The starting design is a 64-residue helical minibinder. Its target is a putative PIN-family toxin component of a toxin-antitoxin system from Persicitalea jodogahamensis, possibly a single domain of that protein.

Target sequence: MVIILDTNVLLSALFFKSGLSAAVLNYAILGNEPITSEWLLTEFHTKLNSPAFRKKNRNYHFDEETISRITDFTRHAFKLLTPDNPLPTLCRDPDDNNVLQLAEYGQAHYLITGDKDLLILKNFGSCQIVSPRSFAQLVGIIQ

Starting design: RRRKLSREELAALDIDEKFDYYVEGGDDEEEEEEGEKLMAKAQPGWWEDNPEVFAKYERNKAAQ

This is the structural model for those sequences.
């Protein structure tokens, strides 16, 4: 299956080994086709490096080596696409519309997100929009 | 966007939902403190210890 993890799901997955987002990430990498774009990677790295996020994370050995390892992993663990389709205008948040652009371009089967503004859509074309928990139940990671 | 959740609602959240609530959405001192407690449990780099995930990542990297 073609799978997109949004920025917050990916952040949670990479920080919390025991979480459902981490289990979903492993499932996506090992048996499926996880996709990303330069826009989505840039959003991820911008958030990872933001002063607000760095302040909240000072207790986690959040140094430049750890950021470098995260950056290298995220650039190579996913299939990188370059969307050239029109940007959707369904969401107020432009960041959400860029994720939908990738979903359409890549013909994603699932977009995994905790964002309620995306979740209320339920789908975007043939792409289903689900939480990490809902996806984990659907594919049998949890009951 | 930030309706404060009750203690019962917060107790029902899993770690990913707590991450969204406290780390991405928290904006007062109590929510910042809870976010810091949550992030103290983080284990960034854990994927390097999963040999199948790491092997696929290494293969993808070598193909560049």

All structures and effects on binding described here are computed predictions, not measurements.

From helix 2, the binder's Asp16 hydrogen-bonds to target Ser12 and Ser21, while its Phe19 lies against target Leu11, Ser12, Phe16 and Phe53. Helix 3 and the following loop cover target Phe15 and Phe16, and helix 4 runs along target Ile29, Leu30, Asp72, Phe73 and His76. Each trial mutates the template, meaning the best design so far, and is judged against it.

## Trial 1: I15W, G35M, Q43W

Where I15W, G35M and Q43W are made, the binder's predicted affinity is preserved. Binder Trp15 reaches beyond target Phe16 to Ser18 and Gly19, Met35 finds target Ala52 and Phe53, and Trp43 meets target Lys17. Binder Asp16, however, loses its hydrogen bond to target Ser12, which may offset these gains. The template stands.

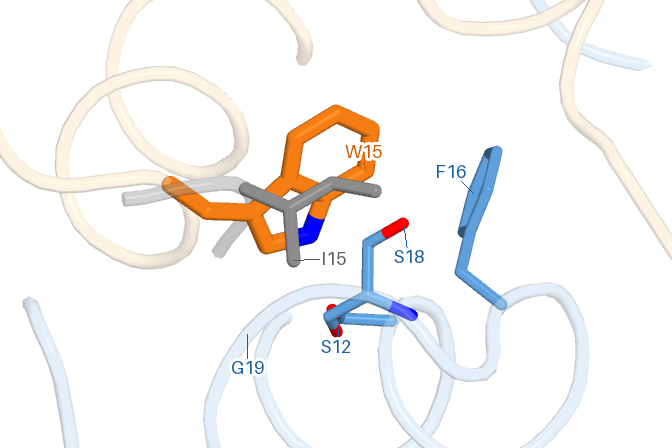
Binder mutation I15W, with the old side chain gray, the new one orange, and target Ser12, Phe16, Ser18 and Gly19 blue. These views use one predicted model apiece and draw its polar contacts as dashes; a bond that most other predictions lack is treated as absent in the text.

## Trial 2: V23M, G35A

Built from the template, the V23M, G35A variant is predicted to be the stronger binder. Binder Val23 rests on target Phe53; the longer, flexible methionine also lies against target Lys56. Binder Ala35 makes no consistent contact but may steady helix 3, since alanine favors helices more than glycine does. Either could be responsible, and both enter the template.

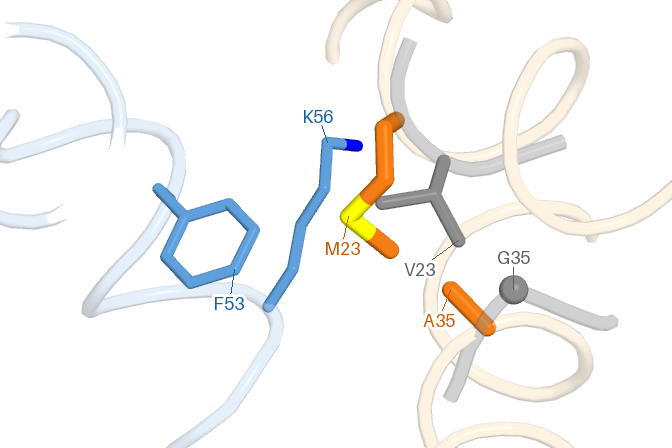
V23M and G35A with target Phe53 and Lys56.

## Trial 3: D20Y

D20Y leaves modelled target engagement comparable to the template's. Binder Asp20 only grazes target Asn8 and Gly114, whereas tyrosine lies against both, reaches target Val9 and hydrogen-bonds to target Ser21. The contacts do not explain the lack of benefit, and the mutation is not kept.

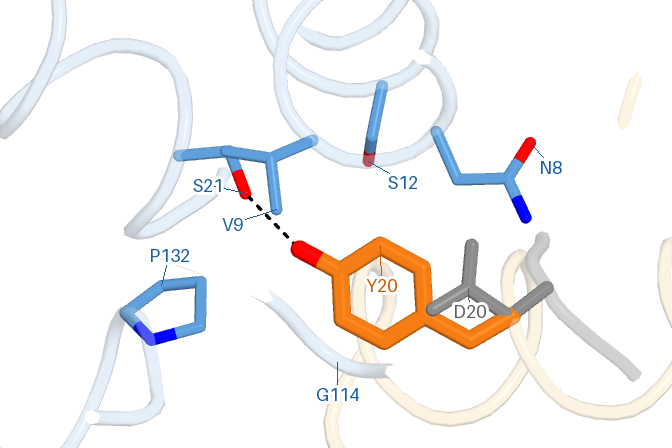
D20Y with target Asn8, Val9, Ser21 and Gly114.

## Trial 4: F19H, M39Q

Following F19H and M39Q, the design is expected to bind about as strongly as before. Binder His19 keeps only target Phe16 of its former packing partners but hydrogen-bonds to target Asn57. Binder Gln39 trades methionine's contacts with target Phe15 and Phe16 for hydrogen bonds along target residues 56 to 59. Polar bonds may compensate for lost packing. The template is unchanged.

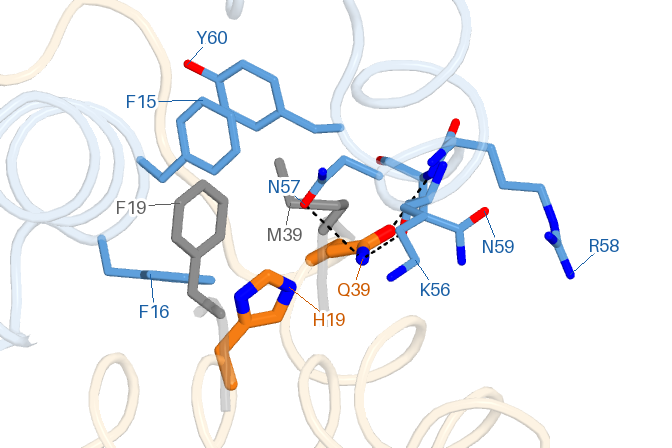
M39Q and F19H with target Phe15, Phe16 and Lys56 through Tyr60.

## Trial 5: F19E, Y22L, E52L

Where F19E, Y22L and E52L are made, predicted affinity falls steeply, and the binder can no longer be placed reliably. In the template, Tyr22 bonds through its backbone to target Lys56, and Glu52 touches target Leu30. Putting a charge in binder Phe19's largely nonpolar site is a plausible cause, though not an isolated one. All three are discarded.

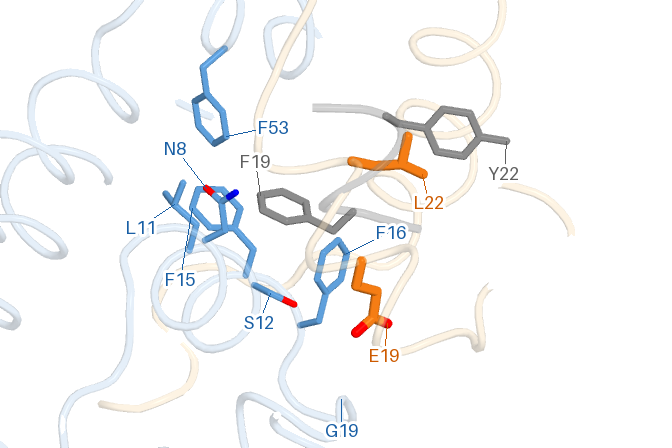
F19E and Y22L with target Leu11, Phe15, Phe16 and Phe53.

## Trial 6: A42L, Q43R, K61E

The A42L, Q43R, K61E variant is predicted to be a far weaker binder and is dropped. With no dependable bound arrangement, only the old contacts offer clues. Leucine may crowd target Phe15 and Phe16, where binder Ala42 fits, and Glu61 would turn a salt bridge with target Asp72 into repulsion. Binder Arg43 might also bring like charge near target Lys17.

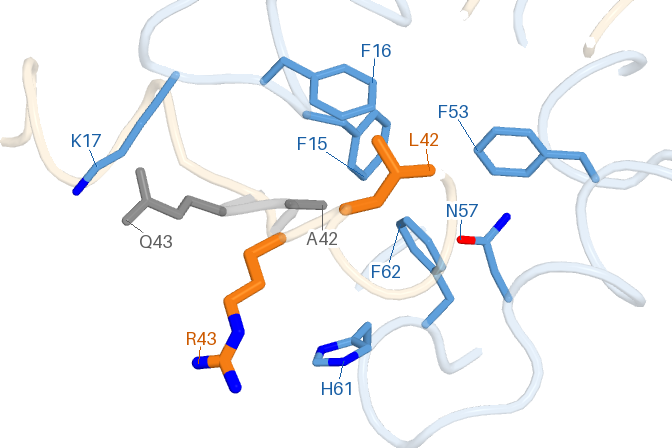
A42L and Q43R with target Phe15, Phe16 and Lys17.

## Trial 7: D49E

The computed effect of D49E on target engagement is negligible. Binder Asp49 sits in a loop without a regular partner, and the longer glutamate merely brushes target Lys17. The same charge at the interface's edge probably changes little, and the template stays.

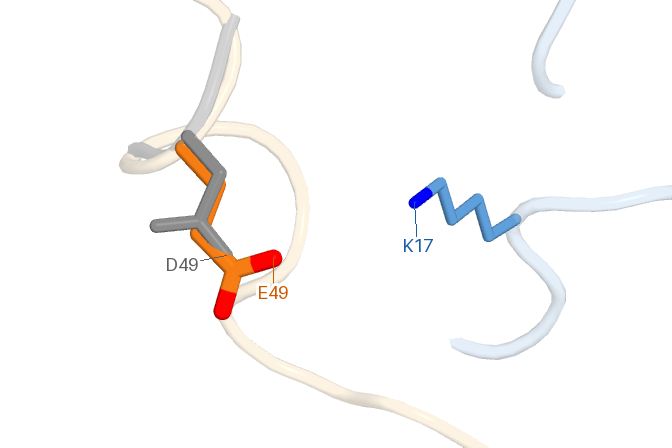
D49E with target Lys17.

## Trial 8: D14E, D16L

Following D14E and D16L, the design is predicted to bind more weakly. Binder Glu14 loses the salt bridge that aspartate makes with target Arg133. Binder Leu16 touches target Pro132 but cannot accept hydrogen bonds from target Ser12, Ser21 and the backbone of Leu20 and Ser21, as the carboxylate does. Either loss could matter, and both aspartates are retained.

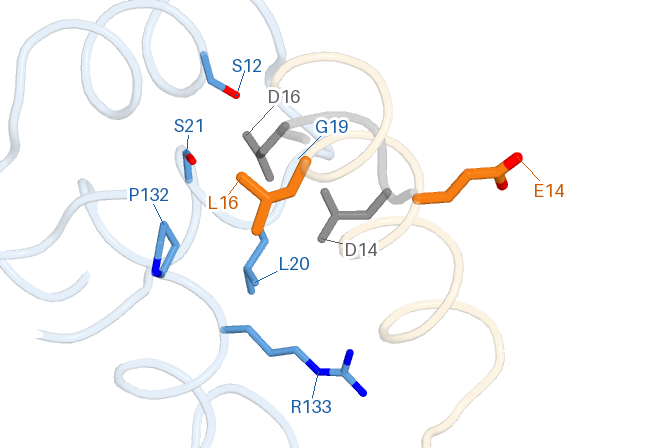
D16L and D14E with target Ser12, Leu20, Ser21, Pro132 and Arg133.

## Trial 9: E36S

Where E36S is made, computed affinity holds level. Binder Glu36 hardly reaches target Lys56, while serine hydrogen-bonds to that residue's backbone and touches target Asn59. Such bonds may do little more than replace bonds to water. The mutation is left behind.

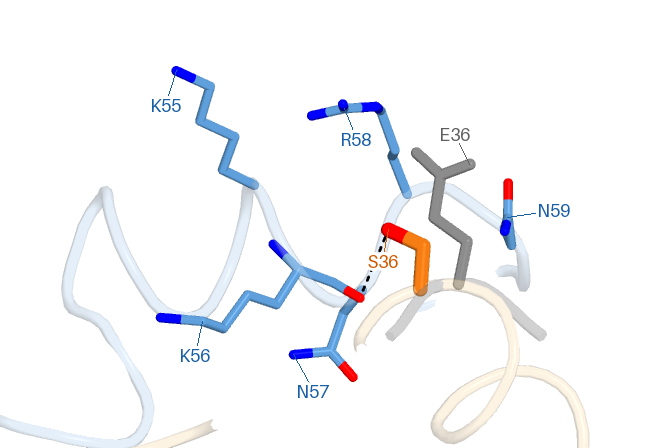
E36S with target Lys55 through Asn59.

## Trial 10: Y22D, K61T, Q64T

Compared with the template, the Y22D, K61T, Q64T variant is modelled as the weaker binder. Binder Asp22 keeps the backbone bond to target Lys56. Binder Thr61 touches target Arg75 but gives up the salt bridge to target Asp72, and both new threonines lose target His76. Binder Tyr57 also loses its bond to Asp72, suggesting a loosened helix 4. None is kept.

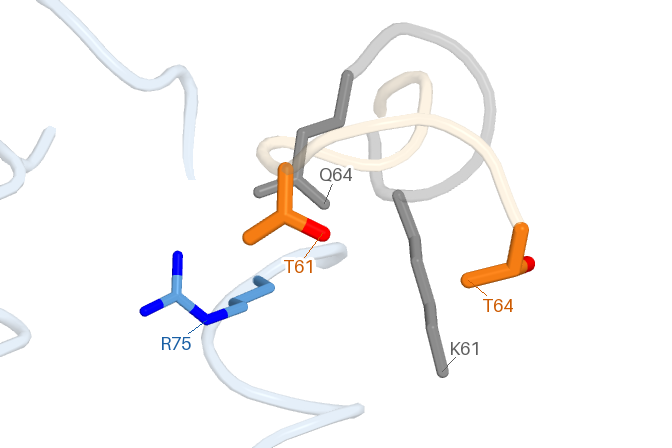
K61T and Q64T with target Arg75, the old binder laid onto the new pose.

## Trial 11: P44V

With P44V, predicted engagement is comparable to the template's. Like proline, binder Val44 touches target Phe15, but it exchanges target Thr66 for Tyr60 and Ile70 and adds a backbone hydrogen bond to that tyrosine. This loop position seems to accept either compact nonpolar residue. Proline remains.

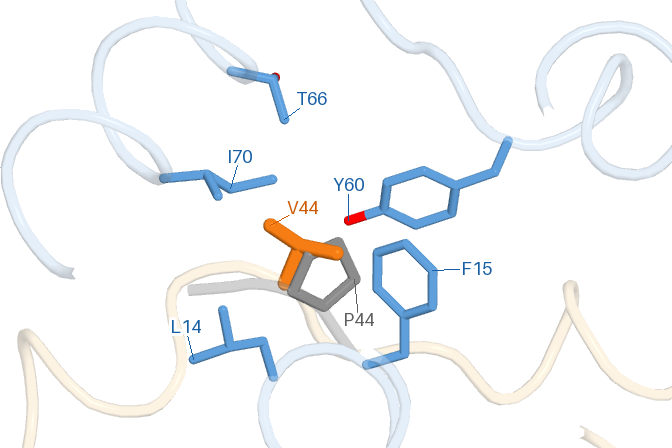
P44V with target Phe15, Tyr60, Thr66 and Ile70.

## Trial 12: I15V, E32N

Following I15V and E32N, expected binding is much as before. The smaller binder Val15 still reaches target Phe16. Binder Asn32 forfeits a salt bridge to target Lys55, while new ones, perhaps compensating, join binder Glu17 and Glu29 to target Arg133 and Arg58, respectively. Neither mutation is adopted.

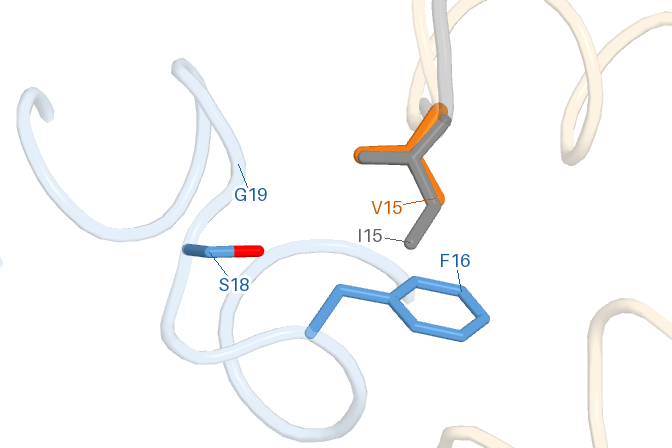
I15V with target Phe16, Ser18 and Gly19.

## Trial 13: E36R, Q43D, G45L

Where E36R, Q43D and G45L are made, predicted affinity climbs. Binder Leu45 lies against target Thr66 and Arg69, where glycine offers almost nothing. Binder Arg36 stretches along target Lys56 and Arg58 despite the like charge, and Asp43 leaves target Lys17 but keeps the backbone bond to target Phe15. Added packing plausibly accounts for the gain, though individual shares are unknown. All three join the template.

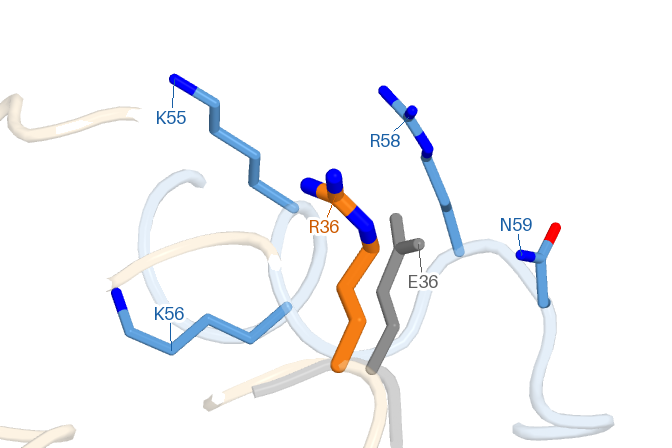
E36R with target Lys55, Lys56, Arg58 and Asn59.

## Trial 14: M23W, A42W

Built from the new template, the M23W, A42W variant is predicted to be much the weaker binder. Binder Trp23 keeps target Phe53 but loses target Lys56. Binder Trp42 adds target Asn57 and Phe62 to alanine's partners, while nearby binder Pro44 leaves target Thr66. The bulky rings may distort the fit even as they touch more. Both are rejected.

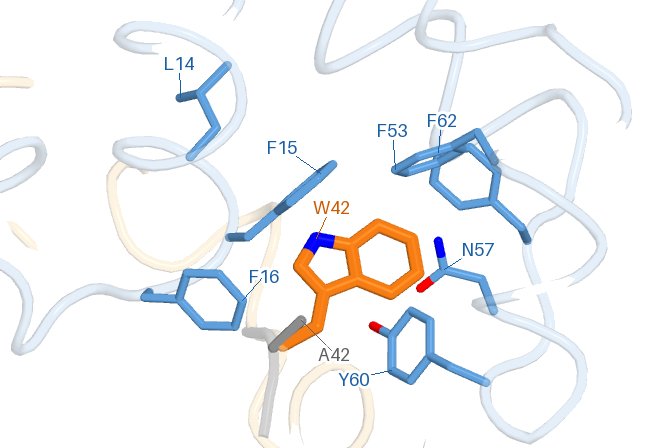
A42W with target Phe15, Asn57, Tyr60 and Phe62.

## Trial 15: D20P

D20P reduces modelled target engagement. Proline packs against target Asn8 and Leu11, where aspartate makes little contact, but binder Ile15 loses target Phe16 and binder Asp16 loses its side-chain bond to target Ser12. Since tyrosine is tolerated here, the likely cause is proline's disturbance of helix 2. The template keeps Asp20.

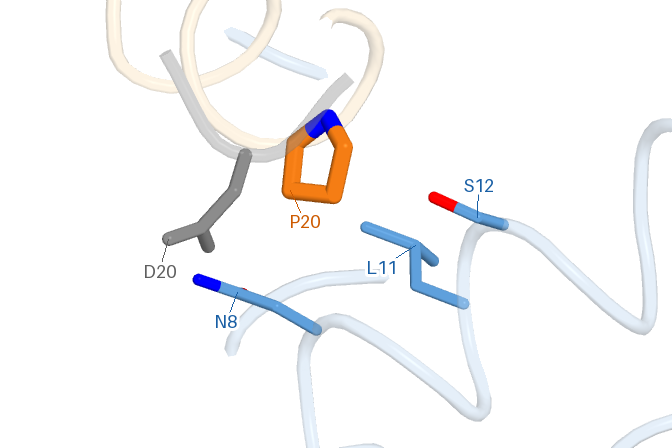
D20P with target Asn8, Leu11 and Ser12, the old binder laid onto the new pose.

## Trial 16: P44I, Y57G

Following P44I and Y57G, the design is expected to bind far more weakly. Binder Ile44 still meets target Phe15 and Tyr60. Glycine removes binder Tyr57's hydrogen bond to target Asp72 and its packing across target Asp72, Phe73 and His76, and may destabilize helix 4. Given the earlier tolerance of P44V, Y57G is the likelier cause. Neither is kept.

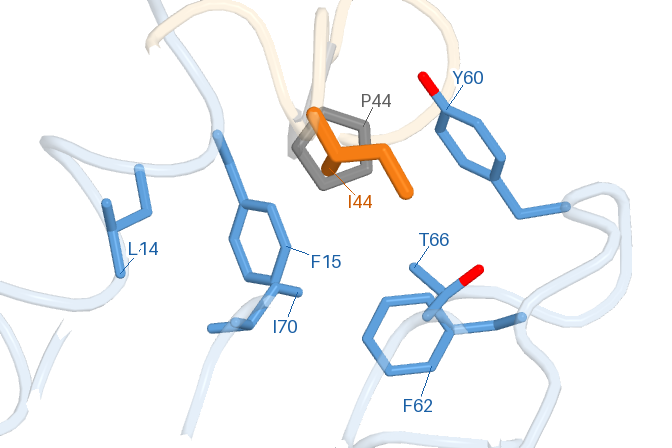
P44I with target Phe15, Tyr60, Phe62 and Thr66.

## Trial 17: F19A, K61H

Where F19A and K61H are made, computed affinity drops sharply. Binder Ala19 retains target Phe16 but loses target Leu11, Ser12, Phe15 and Phe53, probably leaving a cavity. Binder His61 still touches target His76 but replaces the salt bridge to target Asp72 with a hydrogen bond. Both may contribute, and the template stands.

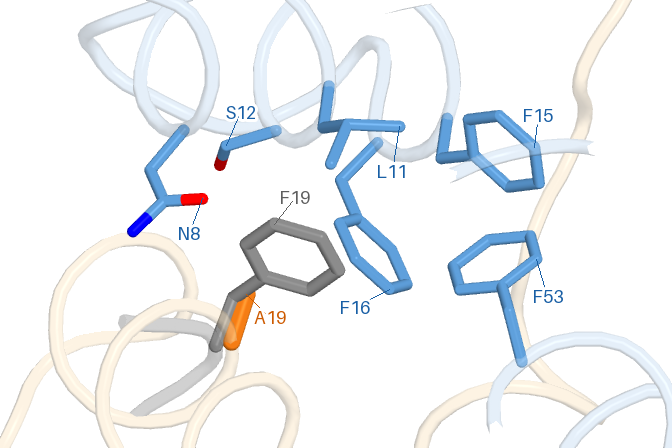
F19A with target Leu11, Ser12, Phe15, Phe16 and Phe53.

## Trial 18: E32L

The E32L variant is predicted to be a stronger binder than the template. Leucine gives up glutamate's salt bridge to target Lys56 and its contact with target Lys55, yet still lies against Lys56. That lysine now hydrogen-bonds to the backbone of binder Tyr22, Met23 and Gly25. Removing a competing carboxylate may free its amino group to settle there. The mutation is kept.

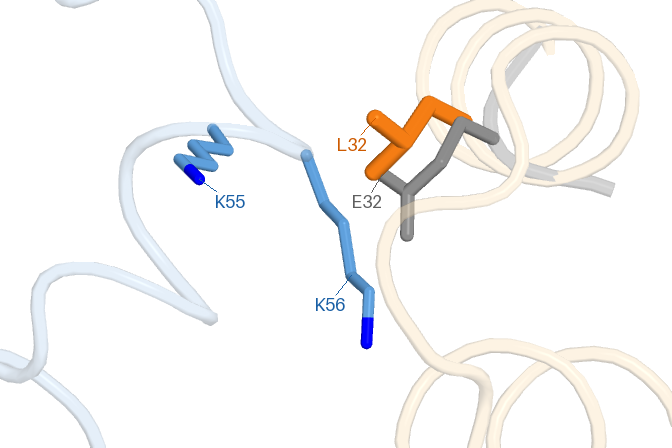
E32L with target Lys55 and Lys56.

## The resulting design

The best design overall, from trial 18, carries V23M, E32L, G35A, E36R, Q43D and G45L. It is predicted to bind far better than the starting design, through a confidently modelled interface.

Final design: RRRKLSREELAALDIDEKFDYYMEGGDDEEELEEARKLMAKADPLWWEDNPEVFAKYERNKAAQ

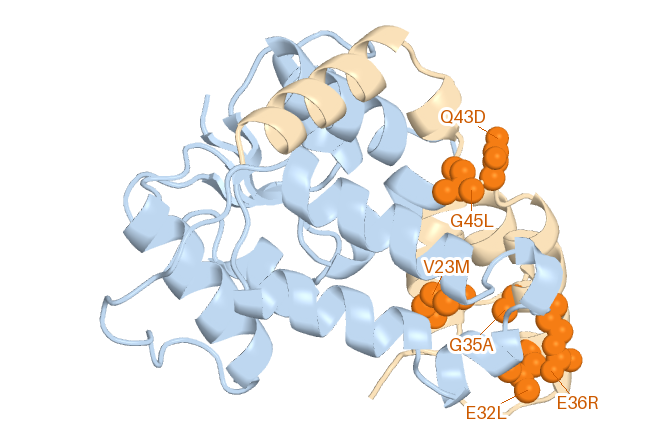
The final complex, with the target pale blue, the binder pale orange and side chains that differ from the start as orange spheres.

## What the target wants

The predictions favor preserving the original anchors, although most evidence for them comes from combined mutations. These are binder Asp14 facing target Arg133, Asp16 bonded to target Ser12 and Ser21, an aromatic ring at position 19 beside target Phe16, and Tyr57 and Lys61 against target Asp72 and His76. Binder Trp46 and Trp47 also sit in the interface but are untested.

Around these anchors, the favored designs add packing: methionine at binder position 23, leucine at 32, alanine at 35 and arginine at 36 surround target Lys56, and leucine at 45 covers target Thr66 and Arg69. Only Leu32 is shown to help the prediction as a single change.

The predictions argue against a negative charge or a very small residue at binder position 19, bulk at 42, proline at 20, glycine at 57 and removal of the polar anchors. Extra contacts alone often leave predicted affinity unchanged, so each addition should be weighed against what it displaces.